Target, a YbjN domain-containing protein from a Thorarchaeota archaeon: MESEQIRTWLELMRLPYEYDEETRTYVTTYDIEGRSVRVLISPNKPEWIKVRVRLGRIDKIPEENQLSVLREMLVQNFELDDVTFSMDDNGVLYSENDIPRSSNLENFHSEMTAVVLGSLTFVREIGPKYGLDEKDLFE

Starting nanobody, numbered sequentially along the chain: EVQLVESGGGLVQAGGSLRLSCVASGITSNLDNAAWYRQPPGNERDWVATIYKEYTLYADSVKGRFTVSRDNAKNTLYLQMNSLEPEDTATYYCWDHKTKIWGQGTLVTVSS

All structures and binding outcomes here are computed, not measured.

Problem: In the binder's CDR2, Tyr52 rests on target Ala114 and Leu117, Glu54 has no steady contact, and Tyr55 lies against target Leu117, Leu120 and Arg124. What do Tyr52→Met, Glu54→Lys and Tyr55→Asn do together?

Solution: The variant is predicted to bind better and becomes the parent, the design that further mutations build on. Met52 keeps the old contacts, and Lys54 grazes target Arg124. Asn55 still touches target Leu120 and adds hydrogen bonds to Thr121 and Arg124. A small amide may suit this polar stretch of helix, though the three mutations share the credit.

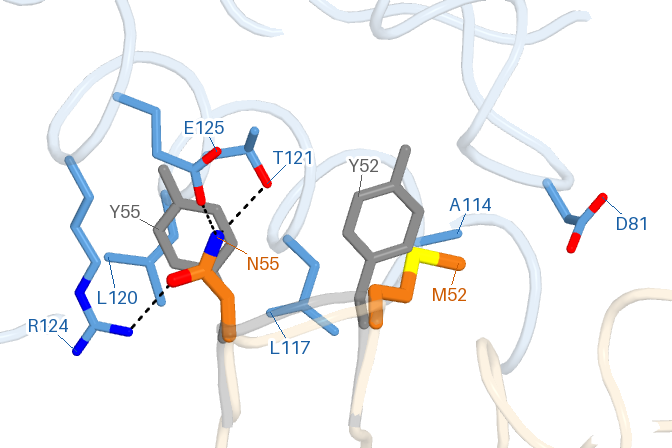
Tyr55→Asn and Tyr52→Met near target Ala114, Leu117, Thr121 and Arg124, with the old binder laid onto the new pose, old side chains gray, new ones orange and target residues blue. Only one of the repeated predictions is pictured each time, with dashes for its possible hydrogen bonds; the text follows the consensus of the predictions, so the two can differ.

Problem: Binder Asn55 hydrogen-bonds to target Thr121 and Arg124, while Lys98 in CDR3 brushes target Asp81. How does the parent respond to Asn55→Tyr with Lys98→Gly?

Solution: It is predicted to bind worse. Tyr55 leans on the same two residues without hydrogen bonds, and Gly98 makes no lasting contact. The lost bonds are a plausible cause, but glycine may also loosen CDR3.

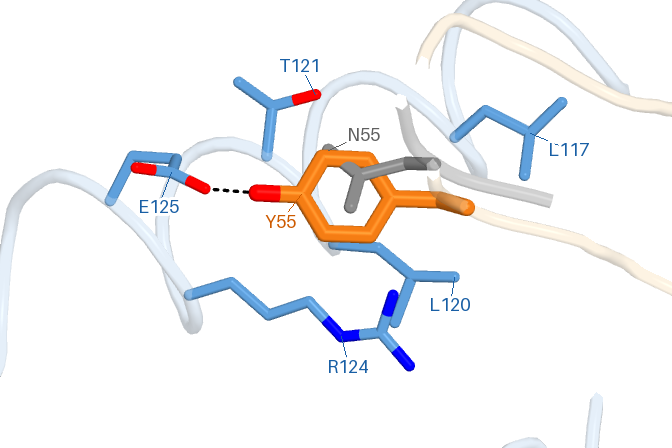
Asn55→Tyr beside target Thr121 and Arg124.

Problem: Binder Thr50 and Met52 both touch target Leu117, and Lys100 in CDR3 forms salt bridges with target Asp82 and Glu111. What follows from Thr50→Tyr, Met52→Phe and Lys100→Gly?

Solution: Predicted binding is far worse, and no reliable pose emerges. Two added rings may crowd the target helix, while glycine removes a charge that matched the acidic pair.

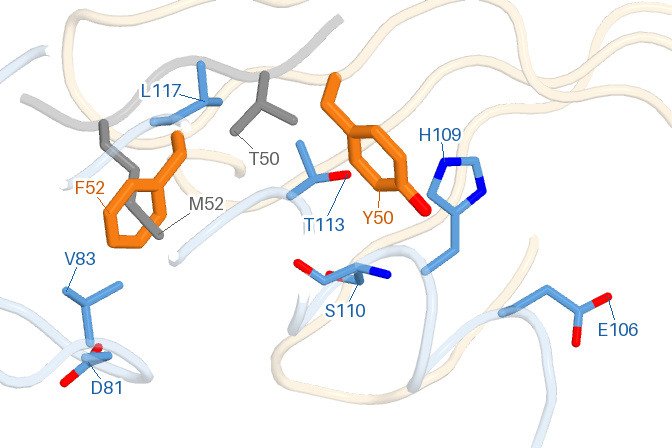
Met52→Phe and Thr50→Tyr with target Ser110, Thr113 and Leu117.

Problem: Leu57 in the binder's CDR2 sits against target Ile32, Val116 and Leu117, and Lys100 pairs with target Asp82 and Glu111. What is the effect of Leu57→Ile with Lys100→Ile?

Solution: This variant is predicted to bind worse. Ile57 keeps the hydrophobic contacts and adds target Tyr30 and Thr113, but Ile100 loses touch with the target. The missing salt bridges are the likelier cost. Binder Trp95 also loses its hydrogen bond to target Ser110.

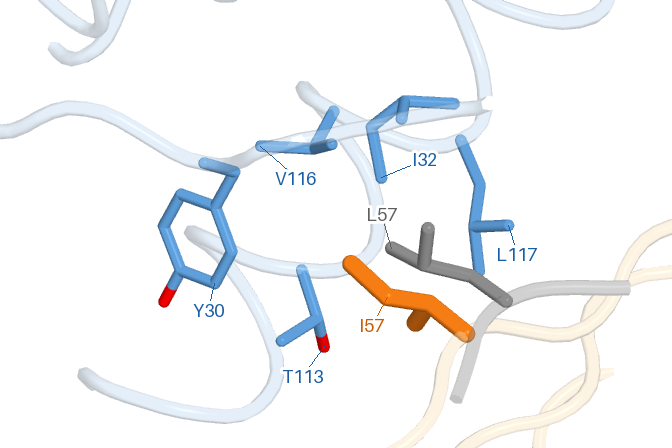
Leu57→Ile among target Tyr30, Ile32, Thr113, Val116 and Leu117.

Problem: Binder Lys54 only skims target Arg124, whereas Asn55 bonds to it and to Thr121. What happens with Lys54→Leu and Asn55→Ser?

Solution: The pair is predicted to bind far worse, with no trustworthy placement on the target. Serine may be too short to make the amide's bonds, and leucine brings a greasy side chain to a charged area.

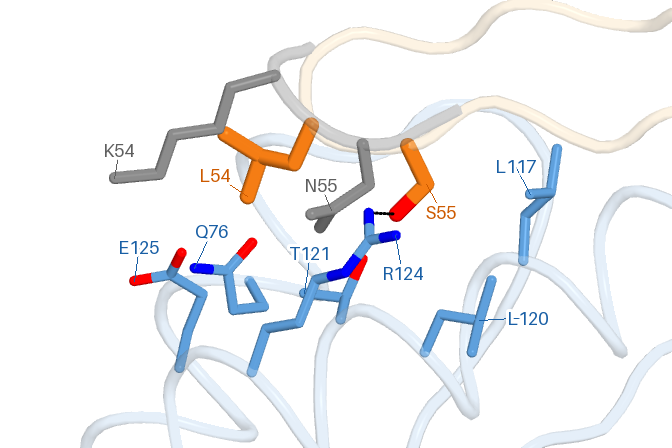
Asn55→Ser and Lys54→Leu near target Thr121, Arg124 and Glu125.

Problem: Asp32 in the binder's CDR1 has no steady target contact in the parent. What does Asp32→Asn do alone?

Solution: Predicted binding is about the same, so the parent stays. Asn32 lightly touches target Asp81. Binder Asn33 gains a hydrogen bond to target Asp82 while Trp95 loses its bond to target Ser110, and these changes may offset each other.

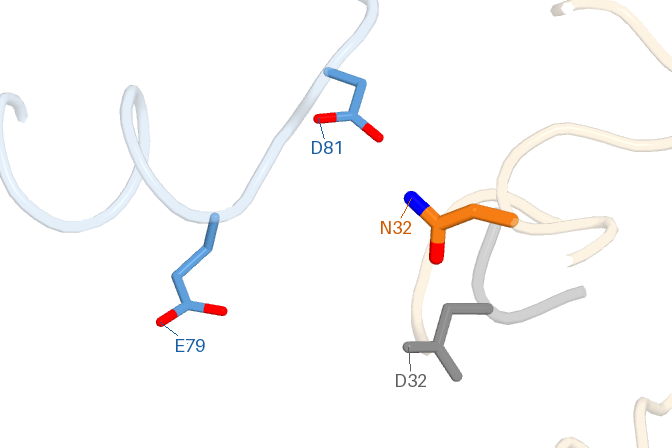
Asp32→Asn near target Glu79 and Asp81.

Problem: Binder Lys53 forms a salt bridge with target Glu79, Lys54 grazes target Arg124, and Leu57 meets target Ile32, Val116 and Leu117. How do Lys53→His, Lys54→Asp and Leu57→Thr fare?

Solution: They give a variant predicted to bind far worse, whose pose is uncertain. CDR2 loses positive charge near acidic target residues and gives up hydrophobic surface, and either could be responsible.

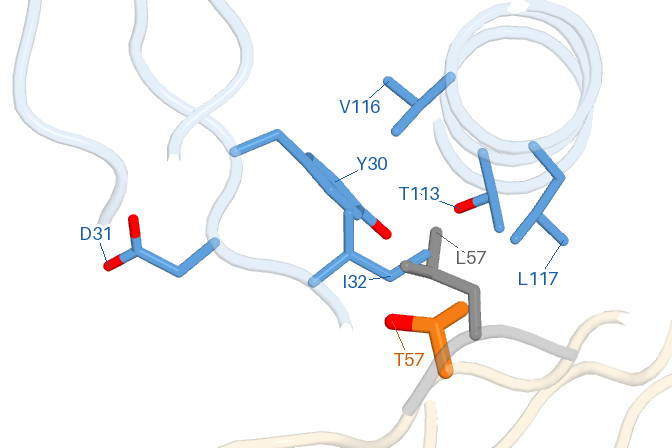
Leu57→Thr with target Tyr30, Ile32, Val116 and Leu117.

Problem: Neither Asp32 nor Tyr58, in the binder's CDR2, touches the target consistently. What comes of Asp32→Asn with Tyr58→Glu?

Solution: The result is predicted to bind better and is the new parent. Neither new side chain makes a steady contact, but binder Lys54 gains a salt bridge to target Glu125. Since Asp32→Asn alone was neutral, Glu58 probably matters, by itself or with Asn32. The contacts do not show how.

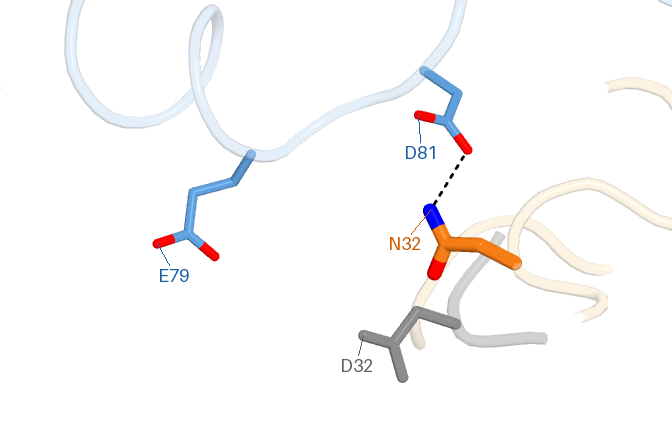
Asp32→Asn with target Glu79 and Asp81.

Problem: Binder Lys54 now pairs with target Glu125, Asn55 bonds to target Thr121 and Arg124, and Leu57 covers the patch around target Ile32 and Val116. Where do Lys54→Ser, Asn55→Tyr and Leu57→Asp lead?

Solution: The binder shifts and is predicted to bind worse. Ser54 barely reaches target Glu33, Tyr55 lies on target Glu33, Leu120 and Arg124, and Asp57 hydrogen-bonds to target Tyr30. Binder Lys53 takes over the bridge to target Glu125, apparently too little to repay the lost packing and Asn55 bonds.

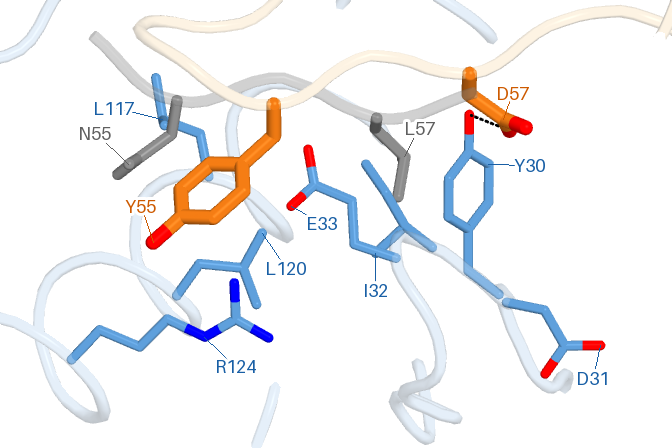
Asn55→Tyr and Leu57→Asp near target Tyr30, Glu33, Leu120 and Arg124.

Problem: Binder Leu57 contacts target Tyr30, Ile32, Thr113, Val116 and Leu117. What does Leu57→Tyr do alone?

Solution: This variant is predicted to bind far better and takes over as parent. The pose shifts, and Tyr57 lies along target Leu117, Leu120 and Arg124, hydrogen-bonding to both the side chain and backbone of Thr121. Binder Asn33 now engages target Glu79, Leu80 and Asp81, while some contacts with target His109 and Ala114 go. Tyrosine seems to fit because its ring covers the leucines while its hydroxyl finds a polar partner.

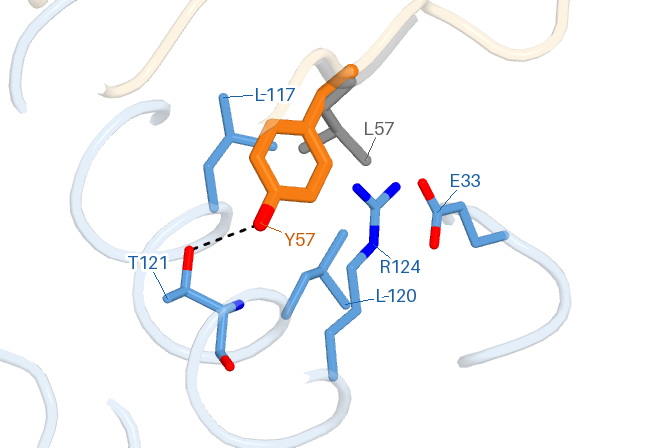
Leu57→Tyr with target Leu117, Leu120, Thr121 and Arg124, the old binder laid onto the new pose.

Problem: Binder Tyr57 bonds to target Thr121, and His97 in CDR3 touches target Asp81, Asp82 and Ser110, hydrogen-bonding to Asp82. What changes with Tyr57→Phe and His97→Asn?

Solution: Binding is predicted to be worse. Phe57 keeps the ring contacts but has no hydroxyl for target Thr121. Asn97 holds only the backbone of target Asp81, and binder Asn33 trades its contacts for a bond to that same backbone. Either mutation could account for the decline.

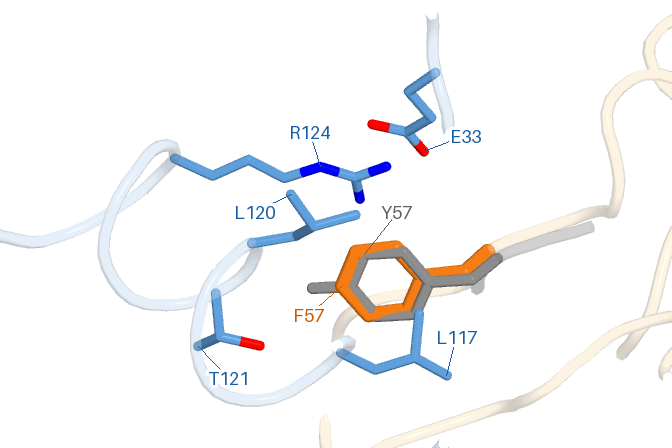
Tyr57→Phe beside target Leu117, Leu120, Thr121 and Arg124.

Problem: Binder Asn33 hydrogen-bonds to target Asp81 and the Glu79 backbone, Met52 touches target Leu80 and Leu117, and Lys53 rests on target Glu79. What is the result of Asn33→His, Met52→Lys and Lys53→Leu?

Solution: The variant is predicted to bind far worse. His33 makes only glancing contacts, Lys52 keeps target Leu80 but loses Leu117, and Leu53 lies on target Glu79 and Leu80. Lost hydrogen bonds, including binder Asn55's to target Arg124, and a charge placed beside a leucine may both hurt.

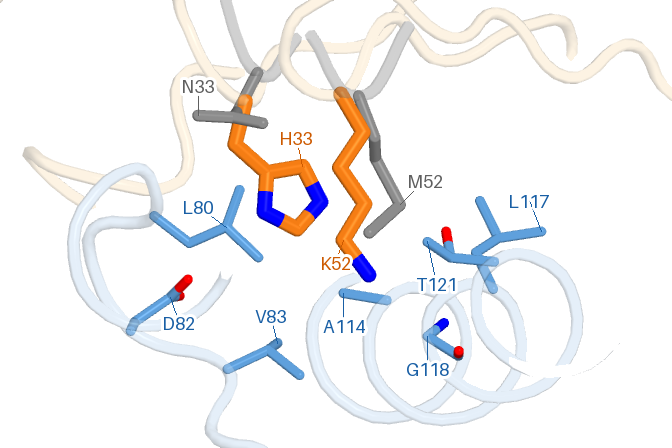
Met52→Lys and Asn33→His near target Leu80, Asp82, Ala114 and Leu117.

Problem: Binder Met52 touches target Leu80 and Leu117, Asn55 now bonds to target Arg124 and Glu125, and Tyr57 bonds to target Thr121. How do Met52→Tyr, Asn55→Tyr and Tyr57→Leu perform?

Solution: Together they are predicted to bind far worse. The pose moves, with Leu57 back by target Tyr30 and Ile32 and Tyr55 on target Leu117, Leu120 and Arg124, bonded to Glu125. Tyr52 meets target Ala114, Leu117, Gly118 and the Asp81 backbone. These rings apparently cannot replace Tyr57's bonds to target Thr121.

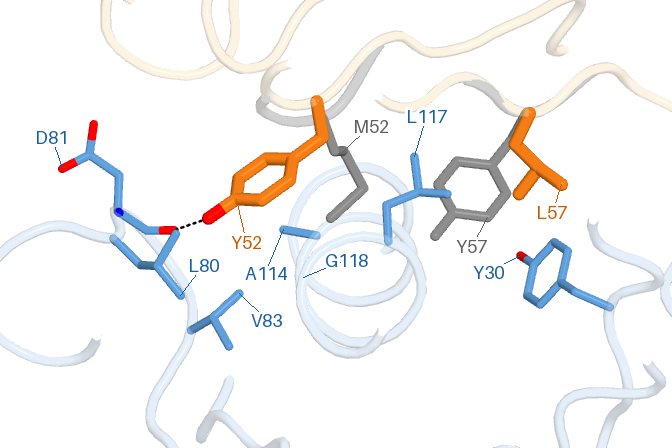
Met52→Tyr and Tyr57→Leu with target Tyr30, Asp81, Ala114 and Leu117, the old binder laid onto the new pose.

Problem: Binder Asn55 and Tyr57 hydrogen-bond along the target helix, and Lys100 bridges target Asp82 and Glu111. What do Asn55→Gln, Tyr57→Phe and Lys100→Ala do?

Solution: They yield a variant predicted to bind worse. Gln55 preserves the bonds to target Arg124 and Glu125, and Phe57 preserves the ring packing. Suspicion therefore falls on the lost bonds to target Thr121 and the salt bridges that Ala100 cannot make.

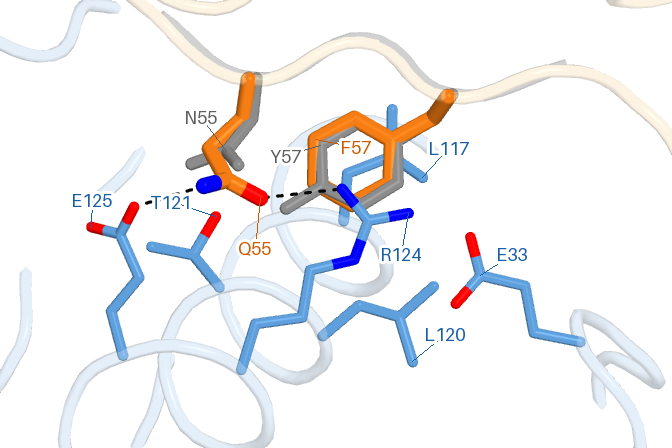
Tyr57→Phe and Asn55→Gln near target Leu120, Thr121, Arg124 and Glu125.

Problem: Binder Asn55 bonds to target Arg124 and Glu125, and Tyr57 to target Thr121. What happens with Asn55→Tyr and Tyr57→Leu when Met52 stays?

Solution: Again the prediction is far worse binding. The binder shifts, Tyr55 covers target Leu117 and Leu120 and bonds to Glu125, and Leu57 returns to target Tyr30 and Ile32. Binder Asn33 loses its hold on target Glu79, Leu80 and Asp81. Where the tyrosine sits seems to matter more than simply having one in the loop.

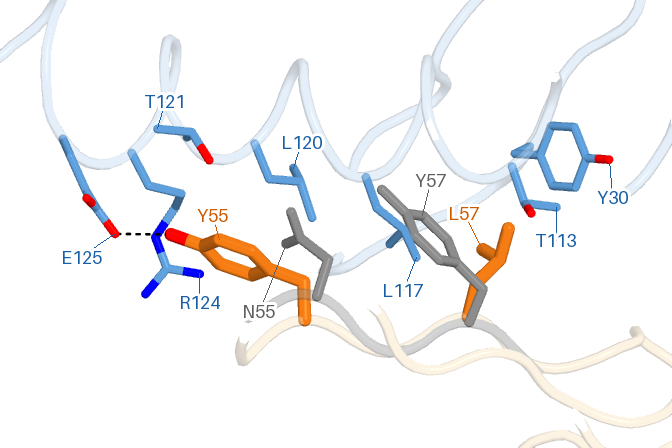
Tyr57→Leu and Asn55→Tyr with target Tyr30, Leu117, Leu120 and Glu125, the old binder laid onto the new pose.

Problem: Thr50 in the binder's CDR2 rests against target Leu117. What is the effect of Thr50→Arg alone?

Solution: This variant is predicted to bind far worse and has no dependable pose. A long, charged side chain probably lacks room against the hydrophobic helix face. Crowding would also fit the earlier variant carrying Tyr50.

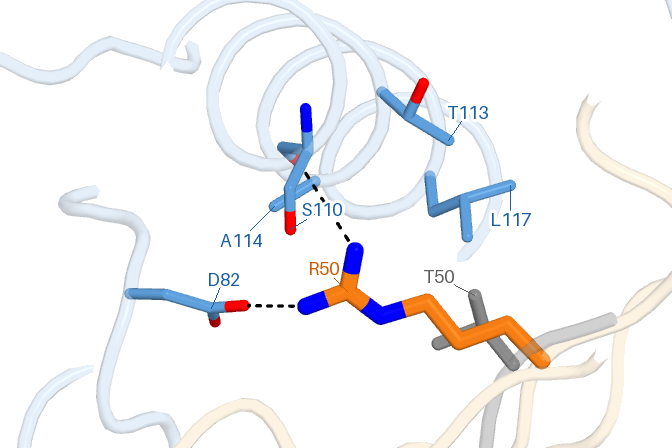
Thr50→Arg near target Thr113, Ala114 and Leu117.

Problem: Binder Lys54 pairs with target Glu125, and Tyr57 lies on target Leu117, Leu120 and Arg124 while bonding to Thr121. How do Lys54→His and Tyr57→Gln fare?

Solution: Far worse binding is predicted, and the binder cannot be placed with confidence. Glutamine can hydrogen-bond but lacks a broad ring, and mostly neutral histidine is likely a poor partner for glutamate.

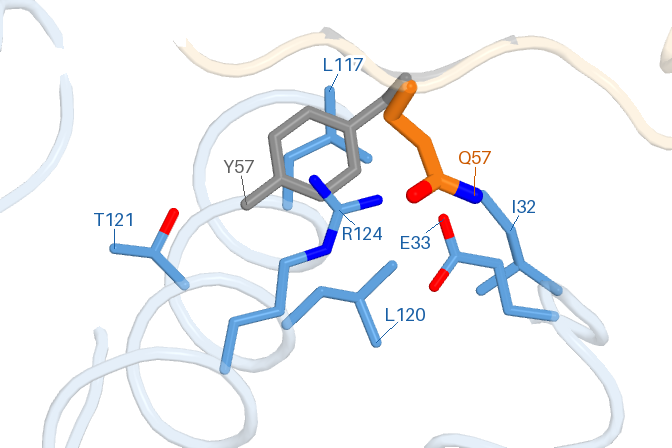
Tyr57→Gln near target Leu117, Leu120, Thr121 and Arg124, the variant laid onto the parent's pose.

Problem: Binder Lys53 touches target Glu79, and Tyr57 spans target Leu117, Leu120, Thr121 and Arg124. What follows from Lys53→Arg with Tyr57→Leu?

Solution: The variant is predicted to bind far worse. Arg53 touches target Leu80, and Leu57 settles into the patch around target Ile32 and Val116. The pose shifts and binder Asn33 changes partners, as in each variant carrying Tyr57→Leu, which points to the lost tyrosine as the main cause.

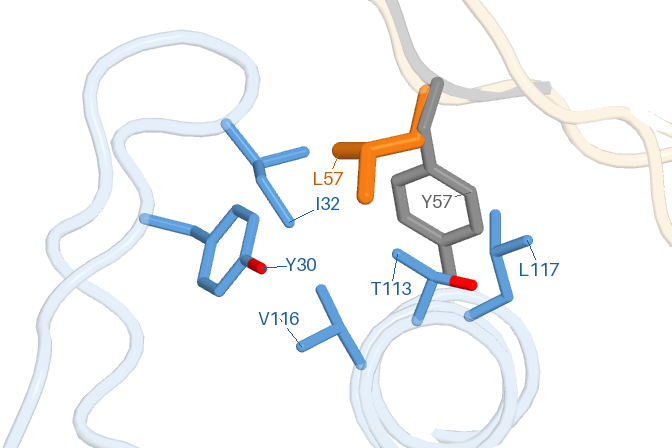
Tyr57→Leu among target Tyr30, Ile32, Thr113, Val116 and Leu117, the old binder laid onto the new pose.

The best design carries Asp32→Asn, Tyr52→Met, Glu54→Lys, Tyr55→Asn, Leu57→Tyr and Tyr58→Glu, and is predicted to bind far better than the starting nanobody.

Its sequence is: EVQLVESGGGLVQAGGSLRLSCVASGITSNLNNAAWYRQPPGNERDWVATIMKKNTYEADSVKGRFTVSRDNAKNTLYLQMNSLEPEDTATYYCWDHKTKIWGQGTLVTVSS

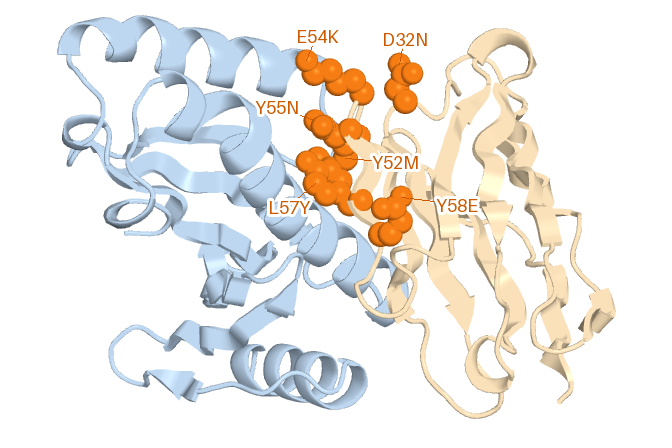
The whole final complex, with the target pale blue, the binder pale orange and side chains that differ from the start as orange spheres.

The predictions favor a binder that covers the hydrophobic helix face at target Leu117 and Leu120 and hydrogen-bonds along its polar edge. The clearest preference is tyrosine at binder position 57, with its ring on those leucines and its hydroxyl at target Thr121. Position 50 appears to need a small side chain such as threonine.

The other preferences rest on combined mutations and are less certain. On the binder, they are flexible, hydrophobic Met52 between target Leu80 and Leu117, an amide at 55 for target Arg124 and Glu125, and Lys54 for Glu125. The target's acidic stretch from Glu79 to Asp82 is met by hydrogen-bond donors and positive charge: binder Asn33, Lys53, His97 and Lys100, which also pairs with target Glu111. Glu58 with Asn32 is favored without any direct contact. Framework residues complete the modelled interface, notably binder Trp47 on target Ile32, Thr113 and Leu117, and Trp102 by target Glu106 and Asn107.

The predictions argue against bulk at binder position 50 and against replacing Tyr57, even with phenylalanine. More tentatively, they disfavor tyrosine at 55 and removing the lysines that face the target's acidic residues.